A helical minibinder against a DUF4440 domain-containing protein

The starting design is a 67-residue minibinder that lays two helices across the strands and N-terminal segment of its target, a DUF4440 domain-containing protein from Micrococcales. The structures and binding effects described here, however plausible, are computed predictions and have not been measured.

Target sequence, possibly one domain of the full protein: MRATIAVADYGRGMRESDTEPFRAIRDAELSLLTSETRRDATRTAALLADGFVEIGRSGRRWTAPEIVAALAEEPERPAPTTSDWLFNRVAADLVLVTYVIRSDGSESRHSSLWRTDGPVLVFHQGTVVAS

Starting binder sequence: MRSSDGLFGALSDALRRALETREEMLEEYLRENPDADVDERREAMEIYRITRSIIYDVLNALYALAN

Co-folded model of the target and the binder:
């Protein structure tokens, strides 16, 4: 009886953010994509864990203070369109999140590791998807 | 000063364990659903393949950070 329905449940949990902690984490990630948050350095910094790192395409390590400063200097823009969200709880306190951003004819896939307490972001990487 | 290396190691360990868990979940799903529709089975396998690819990409990034 449980067998056939399990496929939808197996995949649905990874694709949906209606349950905690995934909902809080998605909301926090979406917040970081808005100019309202990015222009508020205190608010941006509050979402980043001690030891947060972002990886650029060159392999360069970006620290939390560097990211906060860079985001605060960005021109105002509408929040981008996101899709294809996947959530994987990889430890009791840690969630791997991936999603796609589409903006101005380009597409990038983003991977983030979030601690559930906060939540706070520990790691972020974005890569351009070849079309 | 070397605490960032410990953090990346802990993150990598968590990701490897999560991949093992996802693999076990797929195996259990397939074992318990021998009559599942072909499309449903393919979707479950595809989700695992995507998850594995993502985890490996992050593991590679964390390895580069440790060097």
């Amino acid at each position: 009886m449980r067998a056939t329905i399990a496929v939808a449940d197996y995949g649905r949990g990874m694709r949906e953010s209606d349950t905690e902690p995934f909902r809080a984490i998605r909301d926090a990630e979406l917040s970081l994509l808005t100019s309202e948050t990015r222009r508020d350095a205190t608010r941006t910094a509050a979402l980043l864990a001690d030891g947060f790192v972002e990886i650029g395409r060159s392999g360069r390590r970006w620290t939390a203070p560097e990211i906060v400063a860079a985001l605060a200097e960005e021109p105002e823009r509408p929040a981008p369109t996101t899709s294809d969200w996947l959530f994987n709880r990889v430890a009791a306190d840690l969630v791997l999140v991936t999603y796609v951003i589409r903006s101005d004819g380009s597409e990038s896939r983003h991977s983030s590791l979030w601690r559930t307490d906060g939540p706070v972001l520990v790691f972020h990487q974005g890569t351009v998807v070849a079309s | 000063m070397r605490s960032s290396d410990g953090l990346f190691g802990a993150l990598s360990d968590a990701l490897r364990r999560a991949l093992e868990t996802r693999e076990e979940m797929l195996e259990e799903y397939l074992r318990e659903n021998p009559d599942a529709d072909v499309d449903e089975r393919r979707e479950a396998m595809e989700i695992y393949r995507i998850t594995r690819s993502i985890i490996y990409d992050v593991l590679n990034a964390l390895y580069a950070l440790a060097n």

On binder helix 1, L7, F8, L11, L15 and A18 cover a hydrophobic patch formed by target V53, V90, L94, L113 and V122, while binder M25 meets target Y10. On helix 2, A44, I47 and T51 face the target's N-terminal segment, I54 rests on the strands, and V58, A61, L62 and L65 surround target F123. Each candidate is made from and compared with the best design so far, called the parent sequence.

The first candidate, R22N in helix 1, is predicted to bind far more weakly. The original arginine only grazes target Y10, M14 and N88, yet with asparagine the binder cannot be placed reliably. The reach or charge of arginine may matter, though such light contacts do not explain so large a loss.

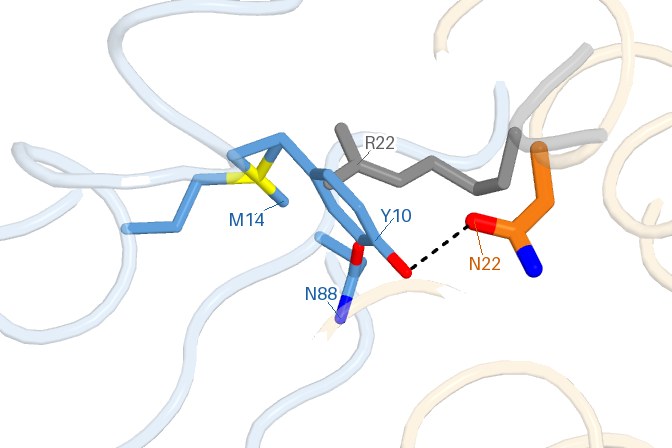
Binder change R22N near target Y10, M14 and N88, with the old side chain in gray, the new one in orange and target residues in blue. Dashes in these pictures mark polar contacts in a single prediction; the description keeps to bonds found in a majority of the models.

Y29F leaves predicted binding about the same, and the parent sequence stays. Either ring at this helix 1 position rests against target A6 and V7, so the hydroxyl appears dispensable. Elsewhere, binder T51 loses its contact with target M14.

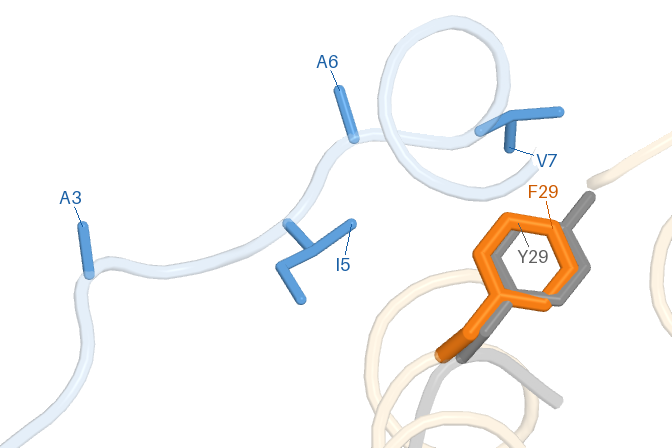
Binder change Y29F near target A3, I5, A6 and V7.

R22T/E40M underperforms in silico. In the parent, R22 lies at the edge of target Y10, M14 and N88, and E40 on helix 2 brushes target V7. The candidate removes both charges and has no dependable modelled position, so the loss cannot be traced to either change.

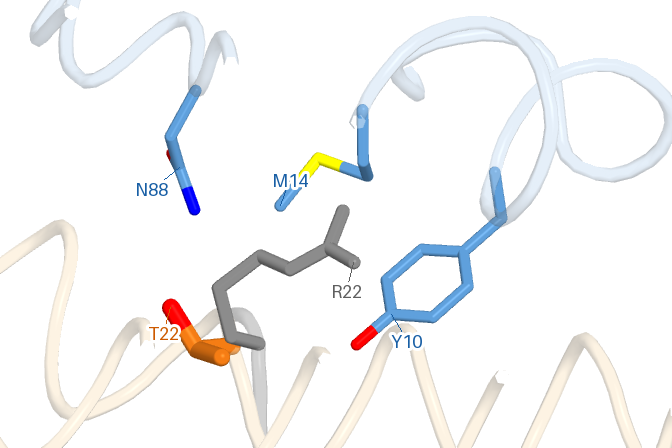
Binder change R22T near target Y10, M14 and N88.

R22I/T51F is predicted to diminish binding greatly. Again no reliable arrangement emerges. A phenyl ring may be too bulky where the small threonine met target M14, but all three candidates with uncertain placement also lack R22, which suggests that this arginine helps seat the binder.

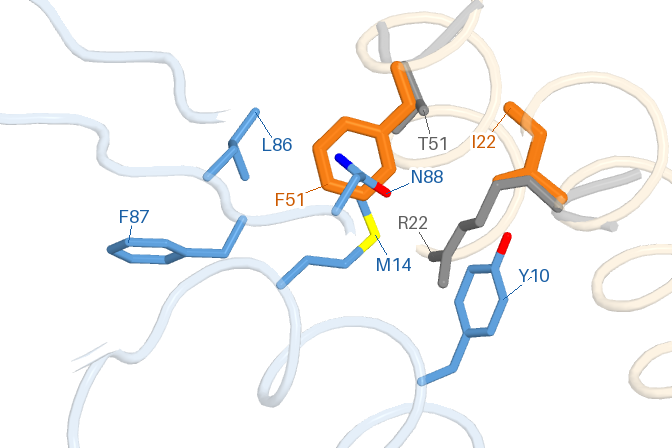
Binder changes R22I/T51F, laid onto the parent's pose, near target Y10, M14, L86, F87 and N88.

E28L/I54A is predicted to bind more tightly and becomes the parent sequence. On helix 1, E28 had no lasting contact, whereas leucine just reaches target V7. On helix 2, I54 pressed against target L96 and T98, while alanine only skims these and S111. Binder I47 and I50 now meet target L86, and binder I55 meets target L96, although binder L7, F8 and T51 lose contacts. The smaller side chain may let helix 2 settle against the strands, but neither change is tested alone.

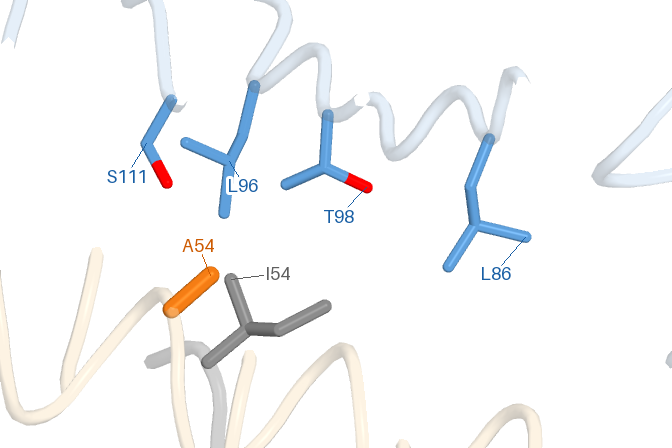
Binder change I54A near target L86, L96, T98 and S111.

With V38E/I50E, the design outperforms its parent in silico, and both helix 2 changes are carried forward. Position 38 makes no sustained target contact in either form. Position 50 trades hydrophobic contact with target L86 for a salt bridge to R15, in a target loop. Binder L7 gains contacts with target G51 and V122, and binder L11 with V122, while binder R22 and I55 lose their packing against target M14 and L96, respectively. The new charge pair is a plausible source of the gain, though V38E may contribute.

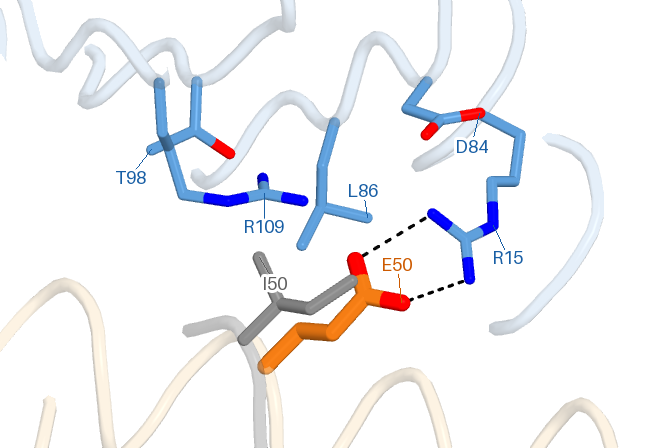
Binder change I50E near target R15, D84, L86, T98 and R109.

M45V is predicted to boost binding and joins the parent sequence. Neither methionine nor valine at this helix 2 position touches the target consistently, and no contacts change elsewhere. The contacts therefore leave the gain unexplained.

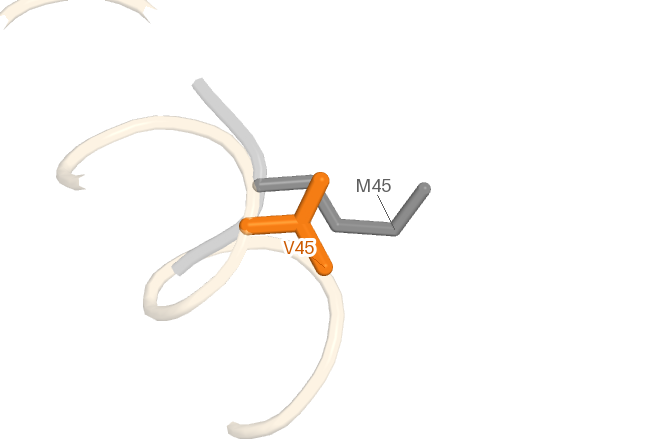
Binder change M45V, with no target residue close enough to be drawn.

Much weaker binding is predicted for M25E/I47D. Binder M25 lay against target Y10, whereas glutamate only grazes Y10 and G11. Binder I47, which in this parent fits against target G13 and R15, becomes an aspartate that forms a salt bridge with R15. Meanwhile binder E43 loses its own bridge to R15, and binder E50 gains contact with target L86. The candidate seems to give up two nonpolar contacts merely to swap one acidic partner of R15 for another.

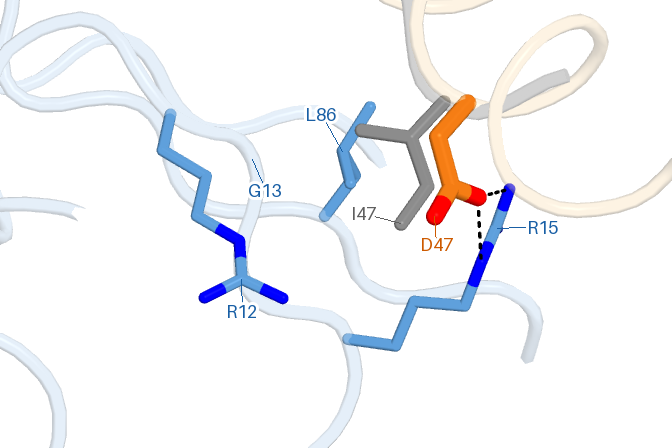
Binder change I47D near target R12, G13, R15 and L86.

T21K/T51N also underperforms by a wide margin in silico. On helix 1, T21 lightly touched target Y10, and lysine finds no steady partner. In the parent, binder T51 both packs against target N88 and hydrogen-bonds to it, but asparagine keeps only the packing. The hydrogen bond from binder R22 to the backbone of target R89 disappears, as does the bridge from binder E43 to target R15. New hydrophobic contacts by binder I55 and V58 apparently cannot offset these polar losses.

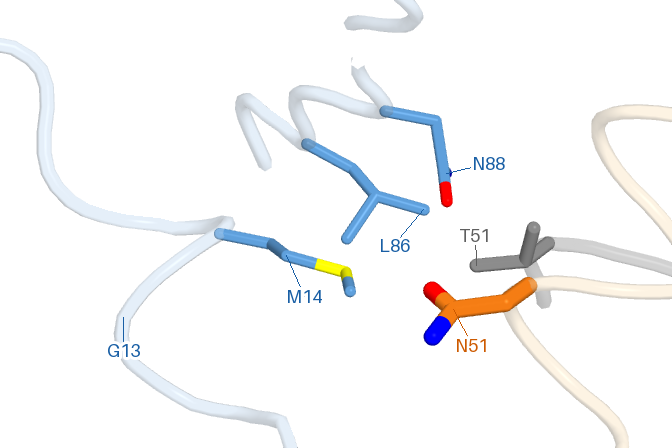
Binder change T51N near target G13, M14, L86 and N88.

R22I/Y29F is predicted to bind far more weakly. In the current parent, R22 lies against target G11 and hydrogen-bonds to target N88 and the backbone of R89. Isoleucine, with no side-chain donors, retains only the G11 contact. The binder shifts, its T51 loses the hydrogen bond to target N88, and position 29 loses a faint contact with target V7. Since Y29F alone was neutral earlier, removal of the arginine is the likelier cause.

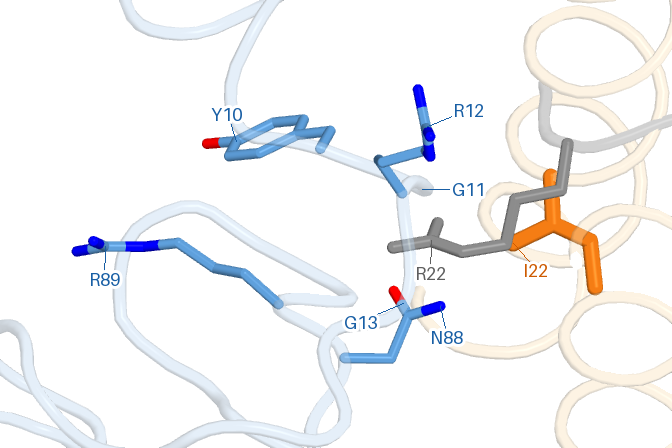
Binder change R22I near target Y10, G11, R12, G13, N88 and R89.

Combining Y29F/T51N is predicted to diminish binding sharply. Where tyrosine just reached target V7, phenylalanine nestles against I5, V7 and Y10, and binder L28, N33 and E40 add contacts nearby. Binder N51 keeps both the packing and the hydrogen bond with target N88, but the bridge from binder E43 to target R15 is lost. A larger set of contacts thus need not mean tighter predicted binding.

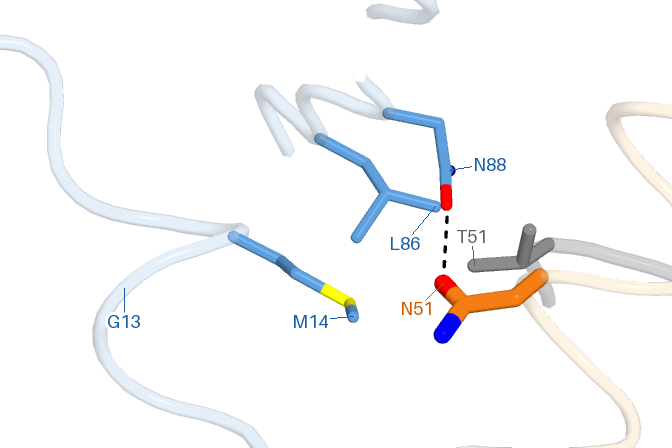
Binder change T51N beside target G13, M14, L86 and N88.

Y29W performs about as well as the parent in silico and is not adopted. The larger ring turns a light touch on target V7 into packing against V7 and Y10. Binder L26 and the backbone of A44 also engage target Y10, and binder I47 reaches target L86. Extra contact around the target's N-terminal helix seems to bring little benefit.

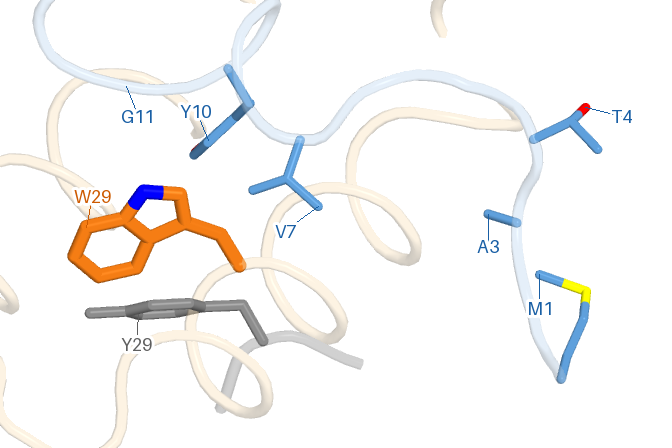
Binder change Y29W near target M1, A3, T4, V7, Y10 and G11.

For E43Q/A61L, both on helix 2, the prediction is weaker binding. Neutral glutamine gives up the salt bridge to target R15, while leucine keeps alanine's contact with target F123 and adds Q125. The lost charge pair may outweigh the added packing, although a cost from the bulkier leucine cannot be excluded.

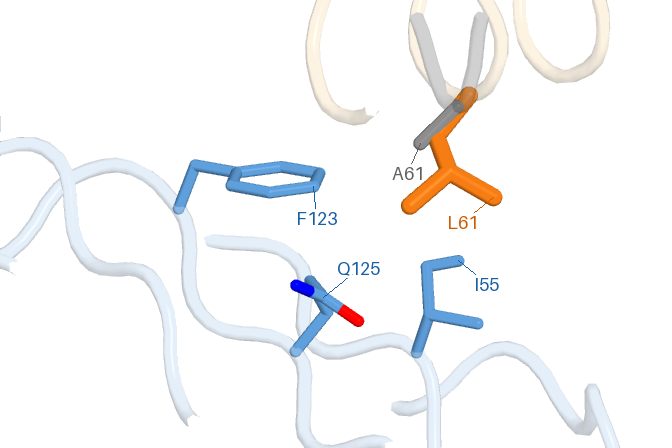
Binder change A61L near target I55, F123 and Q125.

Y29F/A64Q makes no appreciable difference to predicted binding, so the parent is retained. Position 29 loses its marginal contact with target V7, and position 64, near the end of helix 2, has no stable target partner before or after. Both positions appear peripheral.

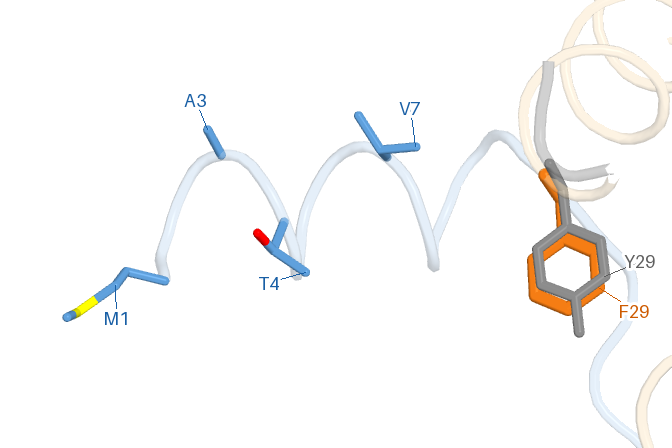
Binder change Y29F near target M1, A3, T4 and V7.

T51N on its own is predicted to bind far more weakly. Like threonine, asparagine packs against target N88 and hydrogen-bonds to it. Binder I55 even gains contact with target V90, and binder L65 a backbone hydrogen bond to target R61, so the contacts do not account for the loss. Threonine's compact, branched shape may fit this site better. The change could by itself explain the outcomes of both earlier pairs that contain it.

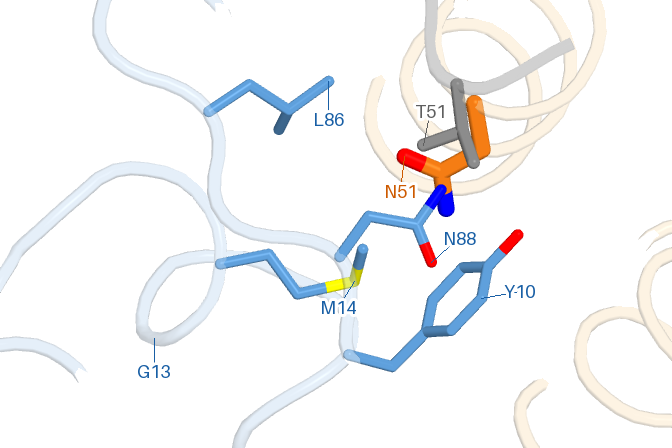
Binder change T51N near target Y10, G13, M14, L86 and N88.

L28E/V45M, which restores two starting residues, underperforms in silico. Position 28 loses a slight contact with target A3, position 45 still has no steady contact, and binder L65 gains a backbone hydrogen bond to target R61. Undoing the favorable M45V may be enough to explain the result, leaving the value of L28 unresolved.

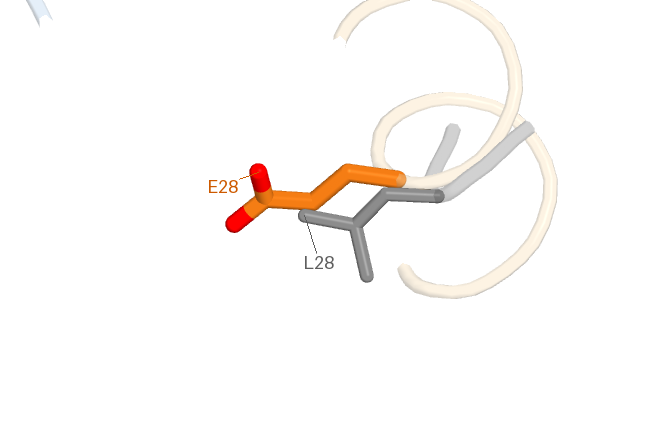
Binder change L28E, with no target residue close enough to be drawn.

The best design overall carries E28L/V38E/M45V/I50E/I54A. It is predicted to bind far more tightly than the starting design, and its interface is modelled with confidence.

Final binder sequence: MRSSDGLFGALSDALRRALETREEMLELYLRENPDADEDERREAVEIYRETRSAIYDVLNALYALAN

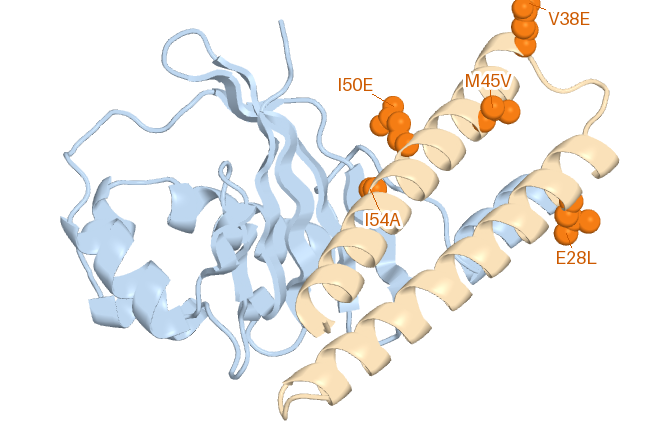
The whole final complex, with the target in pale blue, the binder in pale orange and side chains that differ from the start as orange spheres.

Against this target, the predictions favor a broad hydrophobic face beside a closely fitted polar cluster. Binder L7, F8, L11, L15 and A18 cover the target's strands, binder V58, A61, L62 and L65 enclose target F123, and binder M25 and I47 supply nonpolar contacts at target Y10 and the following loop. Most of these roles are inferred from the modelled structure and are not tested individually. The polar cluster favors arginine at binder position 22 to reach target N88 and the R89 backbone, threonine at 51 against target N88, and glutamates at 43 and 50 to pair with target R15.

The predictions also favor valine at binder position 45, for no evident reason, and a small residue at 54, at least when introduced with leucine at 28. They argue against replacing R22 or T51, even with another polar residue, against making 25 and 47 acidic together, and against neutralizing E43 while enlarging A61. Exchanging one aromatic ring for another at position 29 offers no predicted gain.